A minibinder against F-type ATPase subunit delta

The starting design was a 90-residue minibinder with four helices and a long central loop, bound in the model to F-type ATPase subunit delta from the Parcubacteria group. All structures and binding effects described here were predicted by computation, and none was measured in the laboratory.

Target: MNYEPIYTNLRTTAERGMVFAAIEVLIDALYKKGGDINSLIETEMPNAVVRPLKQALTQLPDTSPKAMHAYLEGLRKQLAMLRTLSLEIAFDPTEETIAVLTGWIREYLGNDIIMDLSIDRGLFGGARVSYEGRYKEINLAMLIENTIQQQNESIHAILEHTSV

Starting design: NLSPSERREEYVEEFLSIAVYLKENGRYDGVRELFDLAVPEDEEEEWYYDEDYEEDEDDEELEKLLKFPMYEVVYERFEQAVDNHAKSQQ

Folding the sequences together gives this model.
Amino acid sequence: MNYEPIYTNLRTTAERGMVFAAIEVLIDALYKKGGDINSLIETEMPNAVVRPLKQALTQLPDTSPKAMHAYLEGLRKQLAMLRTLSLEIAFDPTEETIAVLTGWIREYLGNDIIMDLSIDRGLFGGARVSYEGRYKEINLAMLIENTIQQQNESIHAILEHTSV
Amino acid sequence: NLSPSERREEYVEEFLSIAVYLKENGRYDGVRELFDLAVPEDEEEEWYYDEDYEEDEDDEELEKLLKFPMYEVVYERFEQAVDNHAKSQQ
């Protein structure tokens, strides 16, 4: 089964967690009367996954509960095998930042990578990214301190470009 | 007398106040220029390795990782901090 149309629309481990929870709800609904799978997909899944998942399910050889269950279990296993890029930051990123980072991951690393975002409020403006045994870190507060102490004339020059 | 961390906080507040001043005077290019003094495009900003990492073909991925948009991530946070600082001064 090709799960790529689904996982290429997932950006973060938090979104994957929503899919894991939704899969459990859907599997339970397959074995209960009156379950409306299409309605549950719309309410439980992240929005970006709704349409790809519905399309994938309509393309199954049959629509039996057993076939859907097998597909959903395979999806869960595939999502668990995604490689992870971890980003620790001091504050919540915007949706625009998440989109830029996801776009970069897809362009340069691959479509089977998911971003694990975590908040570490220990340092002002700091960020740490890690991927497969490598990392990079910035301490913005220390860089600002150095700039104030060592580049005062440059700061003054920027201020003097303010037009009247 | 200020501790080292208190002195650093004063420098951060000064830097943010300068950015707020530039922004309030329509100098959005000046805000970016100010940030670029602190966070230059970095010849020495490299990816580091965990202790058990071994060299192999994955060094091609390292070249791609050098293009990670860390600057843009940190700049977005800086702009949020400038906006928050402006609000605290009202």
């Amino acid at each position: 089964m090709n799960y790529e149309p689904i996982y290429t629309n997932l950006r973060t481990t938090a979104e994957r967690g929503m899919v894991f929870a939704a899969i459990e709800v859907l599997i339970d609904a397959l074995y209960k009367k009156g379950g409306d799978i299409n309605s549950l997909i719309e309410t439980e899944m992240p929005n970006a996954v709704v349409r790809p998942l519905k399309q994938a399910l309509t393309q199954l050889p049959d629509t039996s509960p057993k076939a859907m269950h097998a597909y959903l279990e395979g999806l869960r296993k595939q999502l668990a095998m995604l490689r992870t890029l971890s980003l620790e930051i001091a504050f919540d990123p915007t949706e625009e930042t998440i989109a830029v980072l996801t776009g970069w991951i897809r362009e340069y690393l691959g479509n089977d990578i998911i971003m694990d975002l975590s908040i570490d409020r220990g340092l002002f403006g700091g960020a740490r990214v890690s991927y497969e045994g490598r990392y990079k870190e910035i301490n913005l507060a220390m860089l600002i301190e150095n700039t104030i102490q060592q580049q005062n004339e440059s700061i003054h020059a920027i201020l003097e470009h303010t037009s009247v | 007398n200020l501790s080292p961390s208190e002195r650093r906080e004063e420098y951060v507040e000064e830097f943010l106040s300068i950015a707020v001043y530039l922004k309030e005077n329509g100098r959005y290019d000046g805000v970016r220029e100010l940030f670029d003094l602190a966070v230059p495009e970095d010849e020495e900003e490299e990816w580091y390795y965990d202790e058990d990492y071994e060299e192999d073909e994955d060094d091609e991925e390292l070249e791609k990782l050098l293009k990670f948009p860390m600057y843009e991530v940190v700049y977005e946070r800086f702009e949020q901090a400038v906006d928050n600082h402006a609000k605290s001064q009202q």

Binder helices 1 and 2 lay against the target's C-terminal helical region, from L140 to H161. The long loop ran beside target G133 to K136, pairing with it through backbone hydrogen bonds. Helices 3 and 4, with F68 and P69 between them, covered a largely hydrophobic surface that included target F91, L101, W104 and V129.

The first step, D58K/V73L, left predicted binding about the same. Binder position 58, in the long loop, made no lasting contact with either charge. In helix 4, leucine kept the valine's contact with target L101 and also reached L87 and I89. There seemed to be room for a larger side chain, but the starting design remained the parent sequence.

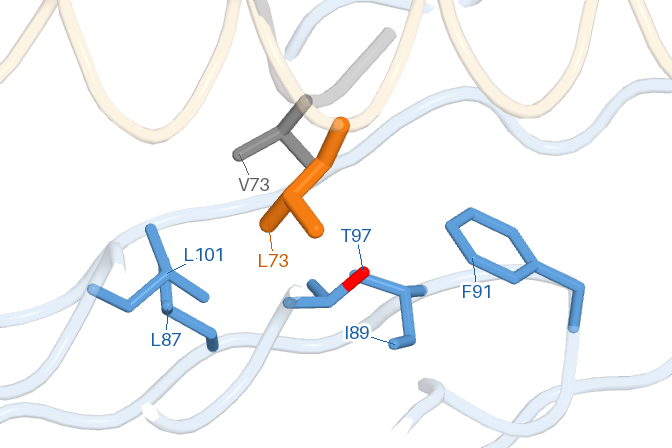
V73L near target L87, I89 and L101, with the old side chain in gray, the new one in orange and target residues in blue. In every panel, a dashed line is a polar contact in that particular model; the description keeps to bonds found in a majority of the models.

G30P also made little difference to predicted binding and was dropped. The glycine, in helix 2, only grazed target I158, and proline just brushed I158 and T162. Nearby, binder R27 lost its hydrogen bond to the I158 backbone without evident cost.

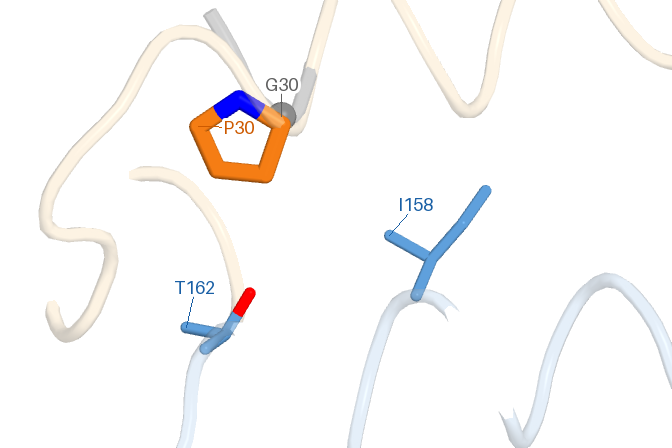
G30P with target I158 and T162.

With D50E/A81L, predicted binding became stronger. In the long loop, E50 preserved the aspartate's backbone pairing with target G133, while its longer side chain formed a salt bridge with R128 and lay against Y135. In helix 4, A81 had been out of contact, whereas leucine reached the ring of target F91. Either the charge pair or the hydrophobic contact could have been responsible, since neither change was tried alone. Both entered the parent sequence.

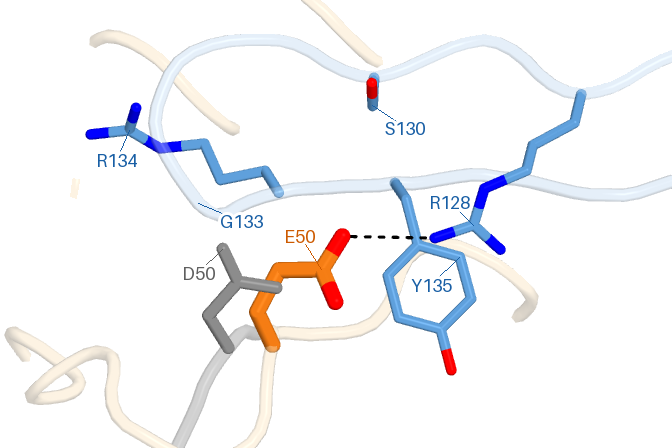
D50E with target R128, S130, G133 and Y135.

F15W, in helix 1, gave essentially unchanged predicted binding. Tryptophan sat against target I144, T147 and I148 as phenylalanine had, and extended to I155. However, binder V12 lost I144 and I18 lost I155, so the larger ring may simply have displaced its neighbours. F15 stayed.

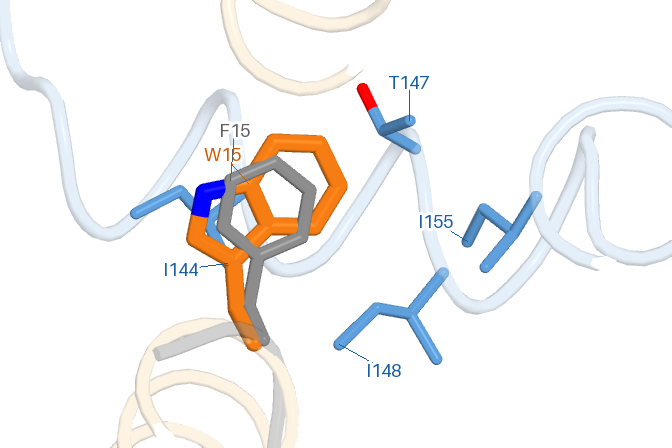
F15W among target I144, T147, I148 and I155.

Predicted binding was weaker for Y49F/F68K, and the pair was discarded. Loop position 49 rested on target R134 with or without its hydroxyl. F68 had nestled among target L85, L101, W104 and V129, and lysine retained none of these contacts. The salt bridge from binder E50 to R128 also disappeared. Putting a charge in place of a ring on this greasy surface was the likelier cause, though it was not tested separately.

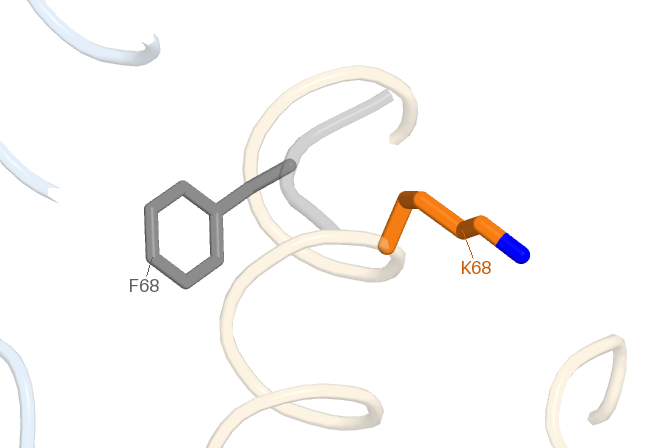
F68K, with the old binder laid onto the new pose and no target residue near enough to draw.

Q80E had no appreciable effect on predicted binding. Glutamine and glutamate both leaned on target F91 from helix 4, and the new carboxylate found no polar partner. The parent sequence kept Q80.

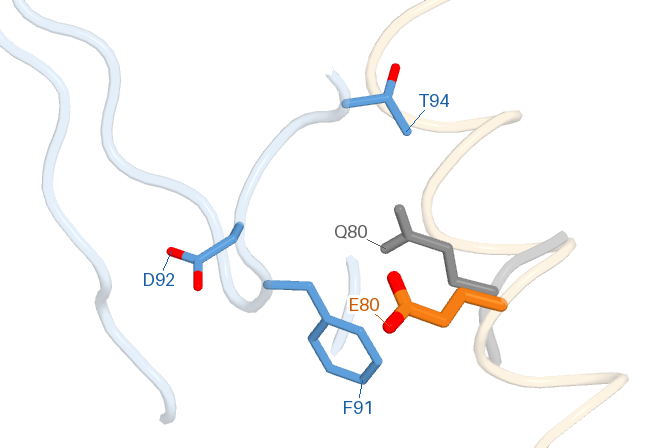
Q80E beside target F91, D92 and T94.

R27E/E46L likewise left predicted binding level and was not carried forward. In the loop after helix 1, R27 had hydrogen-bonded to the backbone of target I158 and touched H161 and T162; glutamate kept only T162. In the long loop, E46 had skimmed Y135 and K136, while leucine settled against K136. Either both differences mattered little or they cancelled.

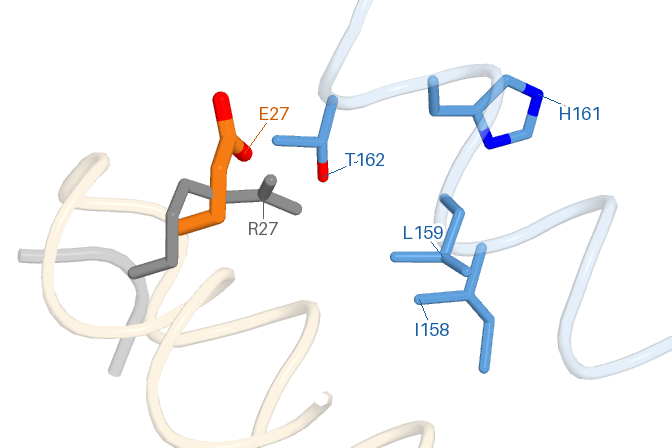
R27E with target I158, H161 and T162.

For E50Y/E76L, predicted binding again matched the parent sequence, which was retained. Y50 gave up the salt bridge to target R128, but kept the backbone pairing with G133 and laid its ring against S130 and Y135. In helix 4, L76 exchanged the glutamate's hydrogen bonds to target T94 and T97 for contact with W104. New nonpolar contacts may have offset the lost polar ones.

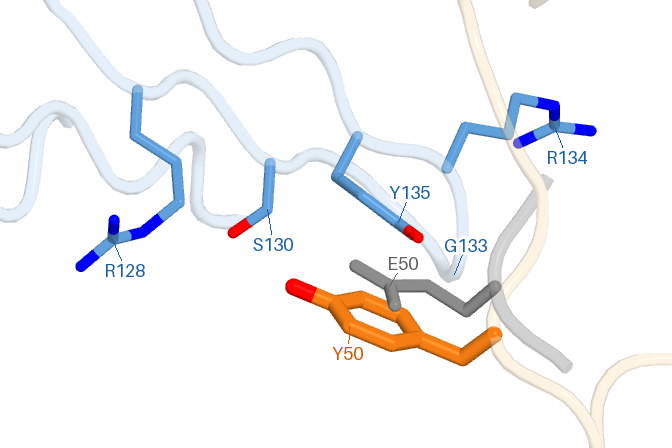
E50Y with target R128, S130, G133 and Y135.

R27Y/K67E produced no real shift in predicted binding and was set aside. Tyrosine still touched target H161 and T162 but lacked the bond to I158, again suggesting that this bond was dispensable. In helix 3, E67 lay against target W104 where lysine had met Y108. Its hydrogen bond to W104 survived the charge reversal, as suited a bond made by the binder's backbone.

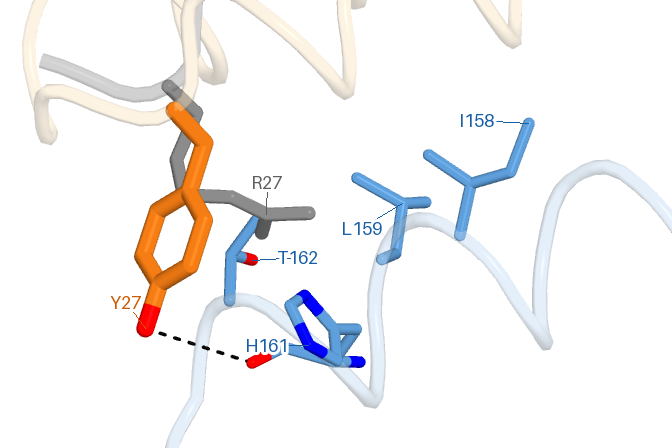
R27Y with target I158, H161 and T162.

E14L/V74Y weakened predicted binding and was not kept. In helix 1, position 14 touched target I148 as either residue. In helix 4, V74 had fitted against target I138 and L140, whereas tyrosine left L140 and reached G125, G126 and A127. The binder shifted on the target, and its E50 lost R128 and Y135. The ring was probably too bulky for the valine's place, although a contribution from E14L could not be excluded.

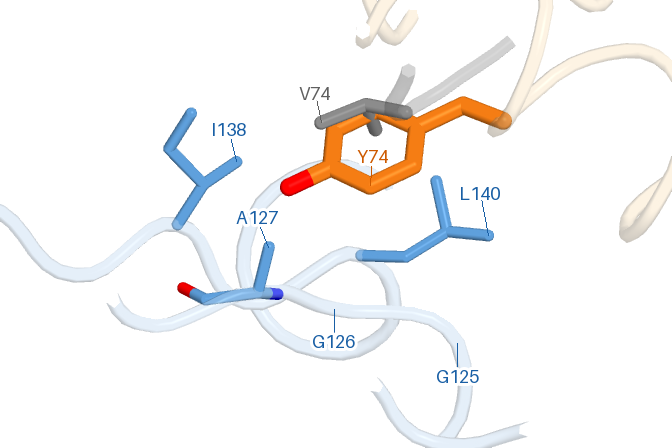
V74Y with target G125, G126, A127, I138 and L140.

R77L strengthened predicted binding. From helix 4, arginine had lain along target A90 and F91 and hydrogen-bonded to the L123 backbone. Leucine gave up that bond and tucked against I89, F91 and G125. Because this change came alone, the gain could be assigned to it, most plausibly because a compact hydrophobic side chain suited this nonpolar patch better than a charged one. L77 joined the parent sequence.

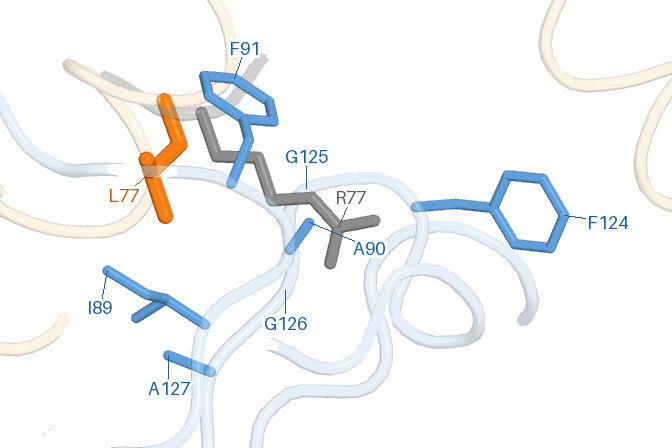
R77L with target I89, A90, F91 and G125.

After E44D, predicted binding stood about where it had been. Neither acid held a contact with the target from this part of the long loop. A salt bridge appeared elsewhere, between binder E61 and target R83, without noticeable benefit, and E44 stayed.

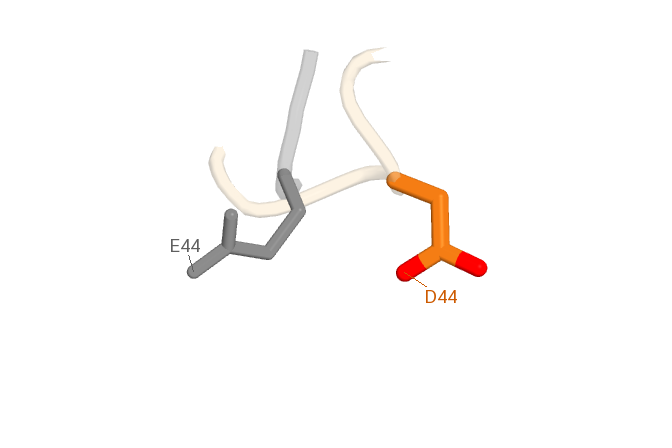
E44D, with no target residue near enough to draw.

A38P/E46L made predicted binding far weaker and was dropped. A38, in helix 2, had sat snugly against target L143 and I144, and proline lost both. Binder Y11, E14 and I18 in helix 1 lost contacts as well. L46 met target K136, just as in the earlier, neutral pair, so suspicion fell on the proline. Lacking a backbone amide hydrogen, it may have distorted helix 2 and unsettled the helix beside it.

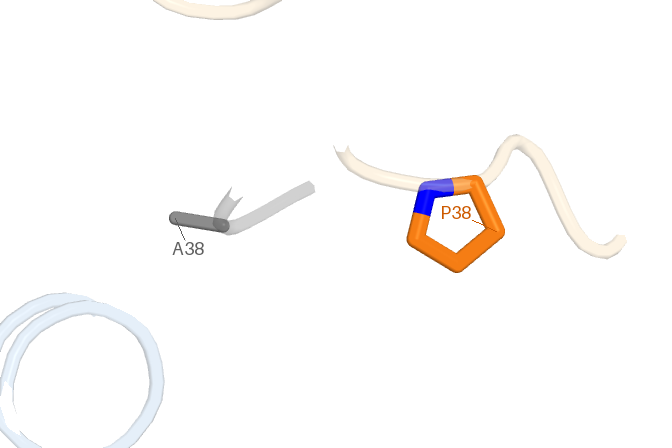
A38P, with the old binder laid onto the new pose and no target residue near enough to draw.

E76L/Q80E gave stronger predicted binding, and both changes entered the parent sequence. L76 surrendered the hydrogen bonds to target T94 and T97 and spread over T97, V100, L101 and W104. One helical turn along, E80 took over the bonds to both threonines, bonded to the T94 backbone and touched F91 and P93. Q80E alone had been neutral, as had E76L alongside E50Y. The two therefore seemed to cooperate, with leucine covering the hydrophobic surface and freeing the polar site for the new glutamate, although L77, absent from those earlier steps, might also have helped.

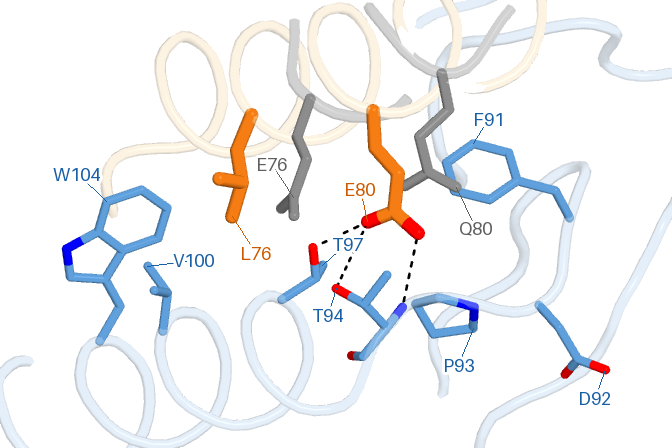
Q80E and E76L with target F91, P93, T94, T97, V100 and W104.

With E43V/E44D, predicted binding was much as before, and the parent sequence stood. Both loop glutamates had been clear of the target. V43 touched target I138 and bonded to K136 through its backbone, while D44 only grazed K136. Binder M70 meanwhile lost A127 and I138, so contacts seemed to have been traded with no net gain.

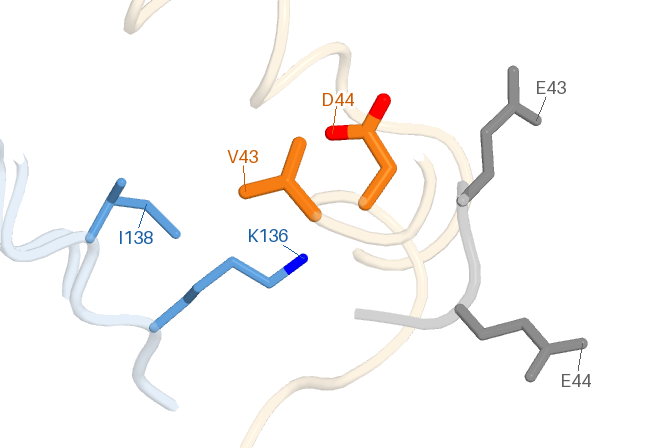
E43V and E44D near target K136 and I138, with the old binder laid onto the new pose.

The best design overall carried D50E/E76L/R77L/Q80E/A81L. Its predicted binding was far stronger than that of the starting design, and its interface was modelled with confidence.

Final design: NLSPSERREEYVEEFLSIAVYLKENGRYDGVRELFDLAVPEDEEEEWYYEEDYEEDEDDEELEKLLKFPMYEVVYLLFEELVDNHAKSQQ

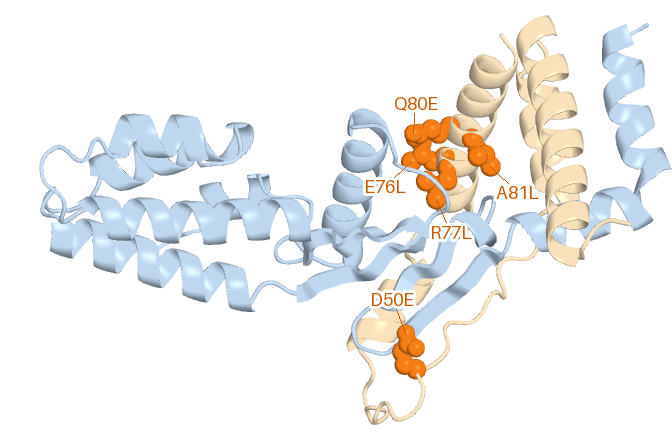
The final complex, with the target in pale blue, the binder in pale orange and the side chains that differ from the start as orange spheres.

The predictions favored a binder whose helix 4 offered leucines at 76, 77 and 81 to the target surface formed by I89, F91, V100, L101 and W104, with a glutamate at 80 to satisfy T94 and T97. The long loop paired its backbone with target G133 and Y135, and E50 reached R128, though tyrosine there was tolerated alongside E76L. Binder F15, I18, L22, L34 and L37 supplied hydrophobic cover for the target's C-terminal helical region.

The weaker predictions, all from paired changes, argued for keeping an aromatic residue at binder position 68 and a small hydrophobic one at 74, and for avoiding charge at 68, bulk at 74 and especially proline at 38. Changes at the margins, including binder positions 27, 30, 43, 44 and 58, and extra bulk at 15 or 73 offered no predicted advantage.